Mutating a nanobody against a RelE/ParE family toxin

The target is a RelE/ParE family toxin from a toxin-antitoxin system of Campylobacterota, and the sequence used here may be one domain of it. The binding site is mostly helical surface, together with a strand near the N terminus and the short loop after it.

Target sequence: MQIIRDEKYILKLQSILNFIAKDSFDRANQFKNNLDNQIDNLVNMPLKCRKSIYFSDENIRDLIFMGYVIPYKIDENRITIIGINKYKDSLF

The binder is a 116-residue nanobody (VHH), which starts as: QLQLVESGGGLVQAGGSMRLSCAASGSISNYVIGWHRQAPGKQRELVAAIGSSGTQYDDSVKGRFTISRDNTKNTVYLQMNSLKVEDTAVYYCARFDQKSSDWDYWGQGTQVTVSS

Modelled complex:
């Protein structure tokens, strides 16, 4: 099972990391390392996360991380990380 | 191994313009390429990045800097306009590596100095 990061994810993540790093370089590194660990672990249980609320494809799941939503697509031999967006809390 | 070589840096007056080039020894058309800078005493920061279909800029340079690429020359450019003293730094280009989820190949850097 291979993990591929889409260019949209890469570009958006760099913007997020730049924003965090202006406050704390250490926090930006911790954010990146912890997120990469959770993404890398998807190969072990690719269907663990809930179905995406942003896409109608049943093979797209949402990883929730520190207030961000990371949609990913599961194919037979590949997991594609599609993007990263701030999670909007619509409840309470 | 991929090599990245920056050029085009130098001394320029505030308000001036400068274009940096990043020449790659191989194809970069399917990669995200980023321009980074490091000012004295500061951490290295991403300035601009370009993929096959999109770009991203740091807020401090948006509207003044433009990243572009010429895939036939395996070269990425950073056009810097309305330069400020705060833009003084060593500028590096780098390629994003999917496997490590980080920048893996870096150039040697080119110095940009903006005088008041």
């Amino acid at each position: 099972m291979q993990i591929i990061r889409d260019e949209k994810y890469i570009l958006k993540l760099q913007s997020i990391l730049n924003f965090i790093a202006k406050d704390s370089f250490d926090r930006a590194n911790q954010f990146k390392n912890n997120l990469d660990n959770q993404i890398d672990n998807l190969v072990n249980m690719p269907l663990k996360c809930r179905k995406s609320i942003y896409f109608s494809d049943e093979n797209i799941r949402d990883l929730i991380f520190m207030g961000y939503v990371i949609p990913y697509k599961i194919d037979e031999n590949r997991i594609t990380i599609i993007g990263i967006n701030k999670y909007k809390d619509s409840l309470f | 191994q991929l090599q990245l070589v920056e050029s085009g840096g130098g001394l320029v007056q505030a308000g001036g313009s400068m274009r940096l080039s990043c020449a790659a020894s191989g194809s970069i058309s399917n990669y995200v390429i980023g321009w980074h800078r490091q000012a004295p005493g500061k951490q290295r920061e991403l300035v601009a990045a370009i993929g096959s279909s999109g770009t991203q800029y740091d807020d401090s340079v948006k509207g003044r800097f433009t990243i572009s690429r010429d895939n036939t020359k395996n070269t990425v450019y950073l056009q810097m306009n309305s330069l400020k003293v705060e833009d003084t730094a060593v500028y590096y280009c780098a390629r994003f590596d999917q496997k490590s989820s980080d920048w893996d190949y870096w150039g040697q850097g080119t110095q940009v100095t903006v005088s008041s």

Numbering runs sequentially along each chain and follows no antibody scheme. Every structure and binding outcome here is computed rather than measured.

In the starting model, binder Val32, Leu46, Ser52, Gln56, Asp58, Phe96 and Trp103 meet the helical stretch from target Glu7 to Lys22. Binder Gln43 rests on target Phe25, while binder Gln98 and Ser101 reach the strand at target Arg5. Each variant is made from and compared with the parent sequence, meaning the best design so far.

How does the G51N variant stack up against the parent sequence on binding? Prediction: far behind it. Binder Gly51, in CDR2, only grazes target Glu7 and Leu11. With asparagine there is no reliable model of the complex, perhaps because a side chain has no room here.

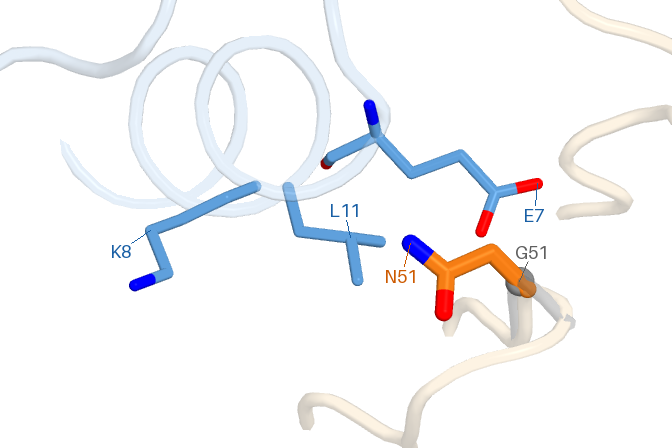
G51N on the parent pose, with the old residue gray, the new side chain orange, and target Glu7, Lys8 and Leu11 blue. The close-ups each come from a single predicted structure, whose polar contacts are dashed; the text goes by what most predictions agree on, which may be fewer bonds.

Would you keep the G51L variant or drop it? Prediction: drop it, as binding suffers badly. Leucine might seem a good partner for target Leu11, but the glycine's light contact gives way to an uncertain placement of the whole binder.

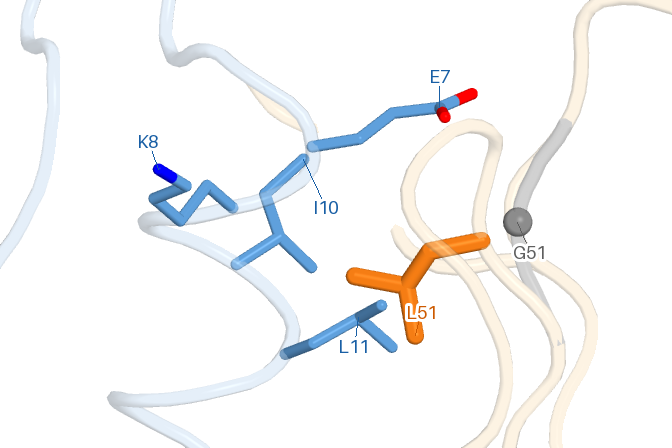
G51L on the parent pose, with target Glu7, Lys8, Ile10 and Leu11.

How does G51I change affinity for the target? Prediction: it probably lowers it sharply. Isoleucine branches right beside the backbone, and again no dependable complex emerges. It may crowd target Glu7 and Leu11.

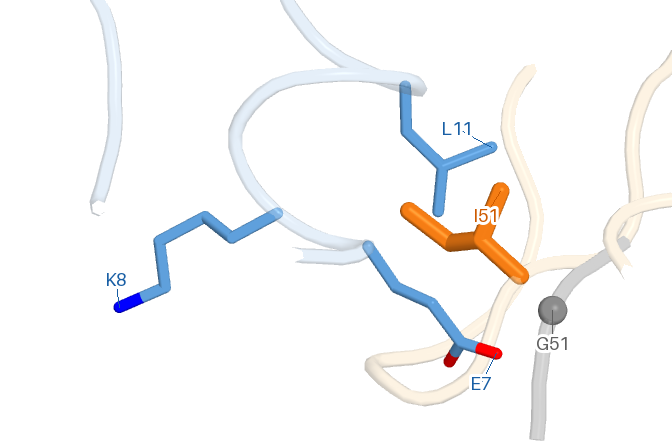
G51I on the parent pose, with target Glu7, Lys8 and Leu11.

How does D58E compare with the parent sequence on binding? Prediction: it falls behind. Binder Asp58, in CDR2, hydrogen-bonds to target Asn18 and forms a salt bridge with target Lys22. Glutamate keeps the salt bridge but loses the hydrogen bond, suggesting that the longer acid fits less well.

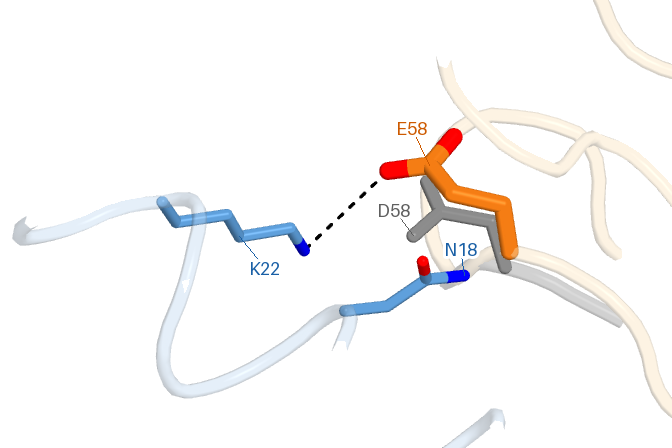
D58E beside target Asn18 and Lys22.

Would you keep or drop V32H? Prediction: drop it, since binding is much weaker. Binder Val32, in CDR1, sits against target Glu7 and Ile10. Histidine leaves no trustworthy pose, and its ring may be too bulky or too polar for this spot.

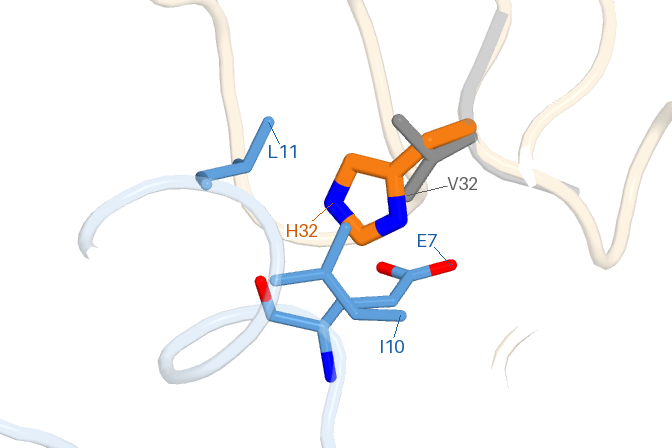
V32H on the parent pose, with target Glu7, Ile10 and Leu11.

What does G51T do to affinity? Prediction: it probably lowers it greatly. Even threonine, the smallest replacement so far, gives no convincing complex. Polar and nonpolar residues fare alike, so glycine probably supplies either clearance beside target Glu7 and Leu11 or a backbone shape that others cannot easily adopt.

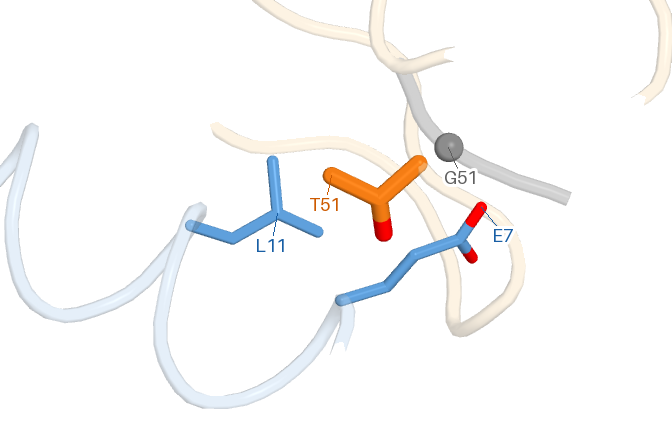
G51T on the parent pose, with target Glu7 and Leu11.

Where does S52N stand against the parent sequence on binding? Prediction: roughly level. Binder Ser52, in CDR2, hydrogen-bonds to target Glu7 through both side chain and backbone. Asparagine retains only the backbone bond, and binder Gln98 stops packing against target Arg5. These losses appear to cost little, and the parent sequence stays as it is.

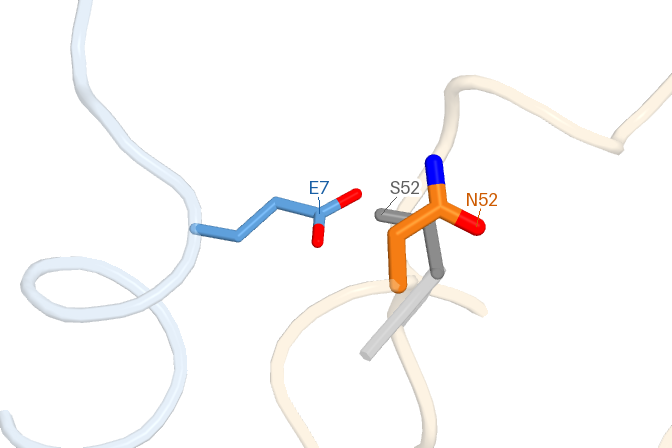
S52N beside target Glu7.

Is S53R a variant to keep or to drop? Prediction: keep it, as binding improves. Binder Ser53, in CDR2, hardly reaches target Glu7. Arginine forms salt bridges with target Asp6 and Glu7, and adds packing and a backbone hydrogen bond to Glu7. A long, positive side chain plausibly suits these neighboring acids.

Elsewhere, binder Val32 gains contact with target Leu11. Binder Gln98 trades packing on target Arg5 for packing on Ile4 and gains a backbone hydrogen bond to Arg5. S53R is carried forward.

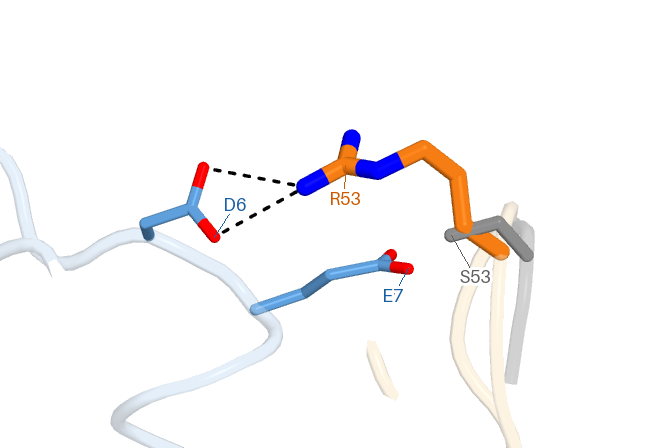
S53R beside target Asp6 and Glu7.

How does R53Y change affinity? Prediction: it probably lowers it steeply. Tyrosine cannot replace the salt bridges from binder Arg53 to target Asp6 and Glu7, and the binder has no clear placement. Uncharged serine does support a complex, so the rigid ring is a likely problem beyond the lost charge.

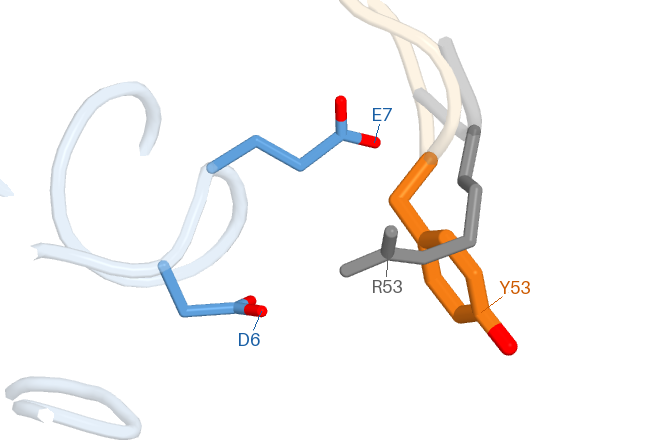
R53Y on the parent pose, with target Asp6 and Glu7.

How does S52N stack up on binding now that the parent sequence carries Arg53? Prediction: ahead of it. As before, the side-chain hydrogen bond to target Glu7 goes and the backbone bond stays. Binder Arg53 loses its salt bridge to Glu7, and binder Val32 loses contact with target Leu11. Meanwhile binder Lys99, in CDR3, gains packing against target Ile4 and a backbone hydrogen bond to target Arg5.

The benefit may therefore arise at the target's strand, away from the mutation. A change that is neutral in one sequence can help in another, and S52N joins S53R in the parent sequence.

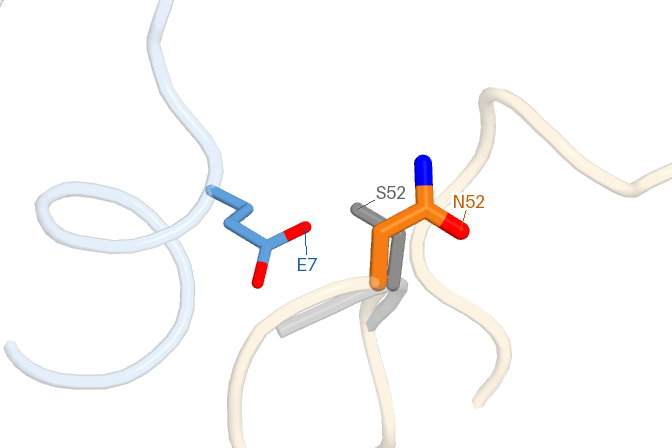
S52N beside target Glu7.

Would you keep or drop T55I? Prediction: either way, as binding hardly shifts. At this CDR2 position, threonine and isoleucine both just brush target Leu11, so the added hydrophobic surface seems to go unused. The parent sequence retains Thr55.

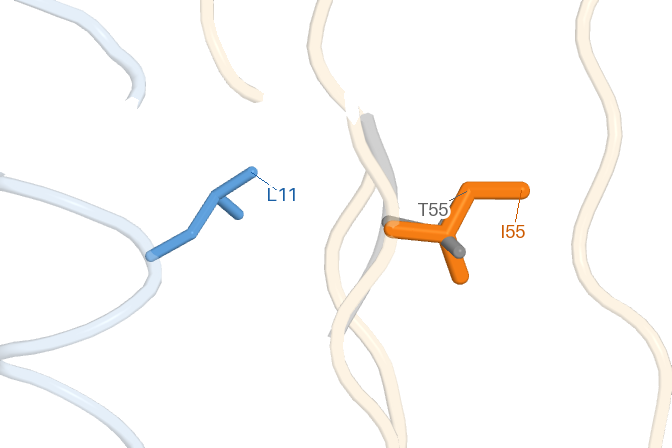
T55I beside target Leu11.

What does F96R do to affinity? Prediction: it probably lowers it severely. Binder Phe96, in CDR3, lies against target Ile10, whereas the arginine variant yields no reliable complex. Putting a charge into a hydrophobic contact is the likely cost.

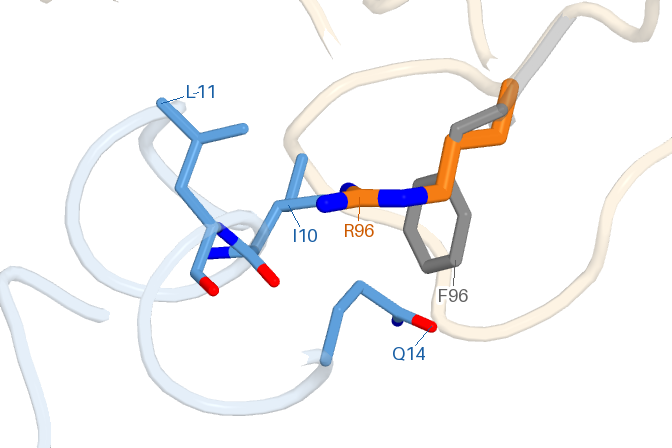
F96R on the parent pose, with target Ile10, Leu11 and Gln14.

How does V32L compare with the parent sequence on binding? Prediction: it trails. Leucine keeps valine's contacts with target Glu7 and Ile10 and adds Leu11, while binder Trp103 gains a hydrogen bond to target Gln14. However, backbone hydrogen bonds disappear between binder Leu46 and target Asn18 and between binder Gly54 and target Glu7. Binder Gln56 also stops packing against target Ser15. The larger residue seems to gain local contact at the expense of the wider fit.

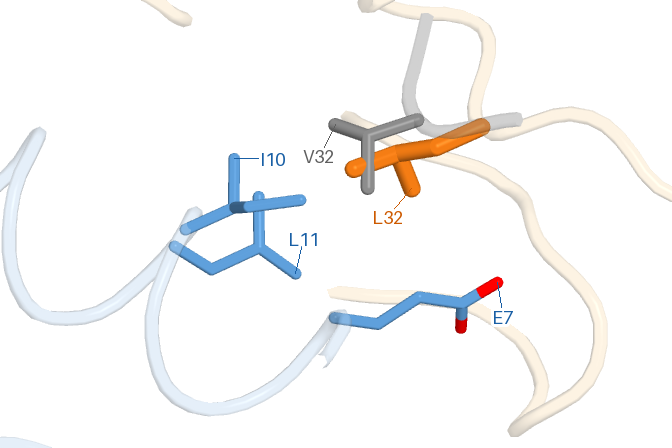
V32L beside target Glu7, Ile10 and Leu11.

Should G54K be kept or dropped? Prediction: drop it, since binding suffers heavily. Binder Gly54, in CDR2, makes a backbone hydrogen bond to target Glu7. Lysine offers a complementary charge, yet no credible pose results. The loop may depend on glycine's small size or flexibility.

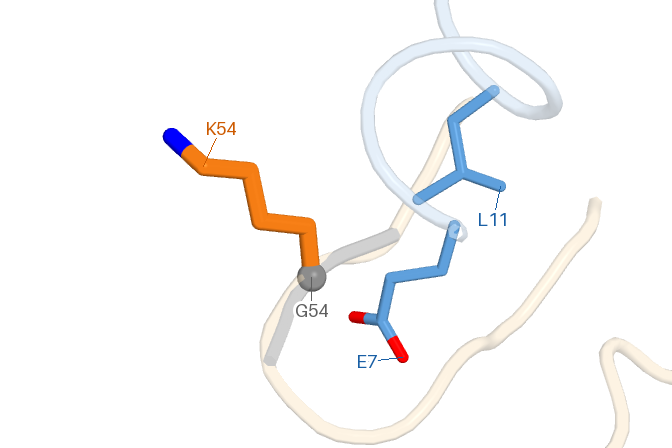
G54K on the parent pose, with target Glu7 and Leu11.

How does S101Y change affinity? Prediction: it probably lowers it a great deal. Binder Ser101, in CDR3, nestles against target Arg5, hydrogen-bonds to target Arg5 and Asp36, and makes a backbone hydrogen bond to target Lys32. With tyrosine the complex becomes uncertain, presumably because the ring needs more room and carries its hydroxyl too far out to serve this network.

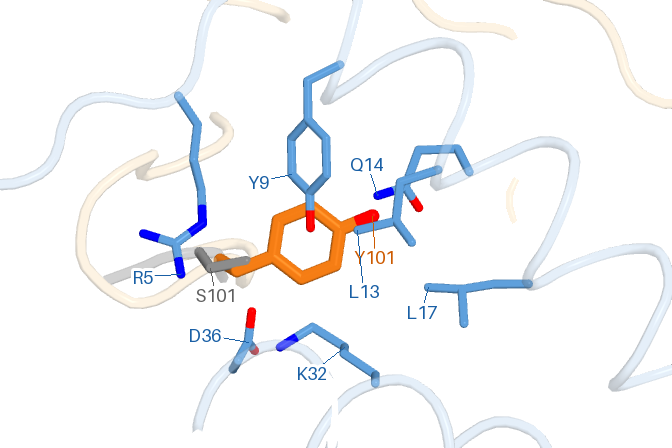
S101Y on the parent pose, with target residues including Arg5, Lys32 and Asp36.

How does G51N stack up on binding against the parent sequence with Asn52 and Arg53? Prediction: far behind it. Binder Gly51 still only skims target Glu7 and Leu11, and asparagine again leaves no dependable pose. The neighboring mutations apparently do not relax the constraint.

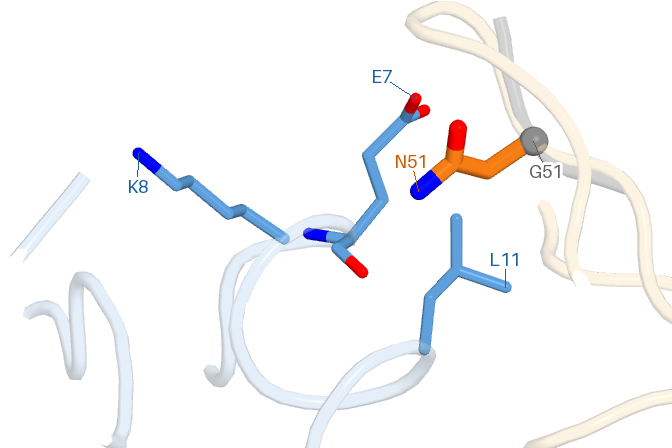
G51N on the parent pose, with target Glu7, Lys8 and Leu11.

Would you keep or drop D58N? Prediction: keep it, as binding improves. The neutral amide gives up aspartate's salt bridge to target Lys22 and hydrogen bond to target Asn18, which it now scarcely touches. Binder Leu46 also loses its backbone bond to Asn18, but binder Asp59, in the framework, takes over the salt bridge to Lys22.

Removing one of two adjacent acids may let the other pair more favorably, though the contacts alone do not explain the gain. D58N is carried forward.

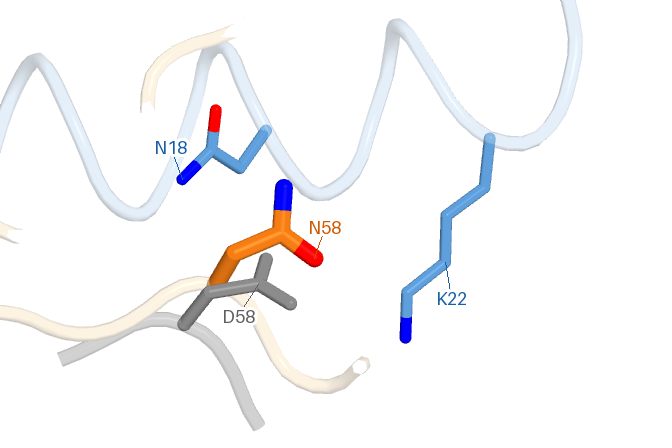
D58N beside target Asn18 and Lys22.

What does A49I do to affinity? Prediction: it probably leaves it unchanged. Binder Ala49, in CDR2, has only glancing contact with target Leu11. Isoleucine presses against target Glu7 and Ile10, and the binder shifts. Binder Gln43 leaves target Phe25 to pack and hydrogen-bond with target Asn18, which also gains a backbone bond from binder Arg44. Target Glu7 loses its packing with binder Arg53 and its backbone bond with binder Gly54. Gains and losses seem to cancel, and Ala49 stays.

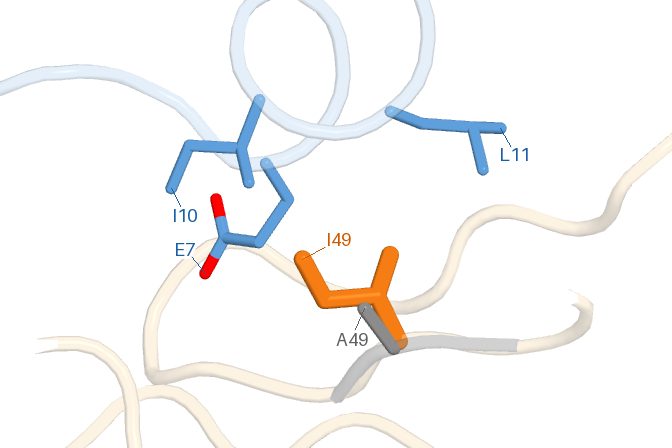
A49I with the old binder laid onto the new pose, beside target Glu7, Ile10 and Leu11.

Where does F96I stand against the parent sequence on binding? Prediction: behind it. Isoleucine preserves the contact with target Ile10, but other CDR3 contacts change. Binder Gln98 swaps packing on target Ile4 for Ile10, and binder Ser101 stops packing against target Arg5. At target Lys32, the backbone bond from binder Ser101 gives way to a side-chain bond and a backbone bond from binder Ser100. Hydrophobicity alone seems insufficient, and the aromatic ring may help position the loop.

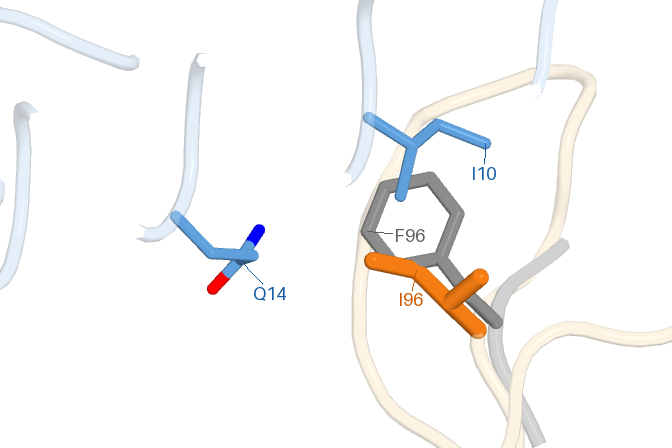
F96I beside target Ile10 and Gln14.

The best design overall is S52N+S53R+D58N, which is predicted to bind far better than the start and has a confidently modelled interface.

Final sequence: QLQLVESGGGLVQAGGSMRLSCAASGSISNYVIGWHRQAPGKQRELVAAIGNRGTQYNDSVKGRFTISRDNTKNTVYLQMNSLKVEDTAVYYCARFDQKSSDWDYWGQGTQVTVSS

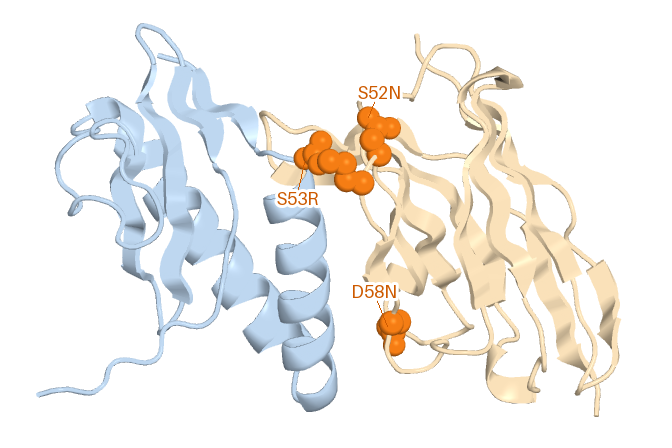
The whole final complex, with the target pale blue, the binder pale orange and the side chains of S52N+S53R+D58N as orange spheres.

Against this target, the predictions favor a long, positive side chain at binder position 53, where arginine pairs with target Asp6 and lies against Glu7. Asparagine is preferred at binder position 52 once that arginine is present. Neutral Asn58 in the binder does better than either acid, with binder Asp59 supplying the charge for target Lys22.

The favored packing puts the binder's compact Val32 and aromatic Phe96 on target Ile10. Binder Gln98 and Lys99 hold the target's strand around Ile4 and Arg5, and the binder's small, polar Ser101 links target Arg5, Lys32 and Asp36. The model also places binder Gln56 on target Leu11 and Ser15, binder Leu46 and Trp103 on target Gln14, and binder Gln43 on target Phe25, though no variant tests these.

The predictions argue against replacing binder Gly51 or Gly54, enlarging Val32, putting tyrosine at position 53 or 101, or exchanging Phe96 for a charged or smaller branched residue. Isoleucine at binder position 49 or 55 brings no expected gain in binding.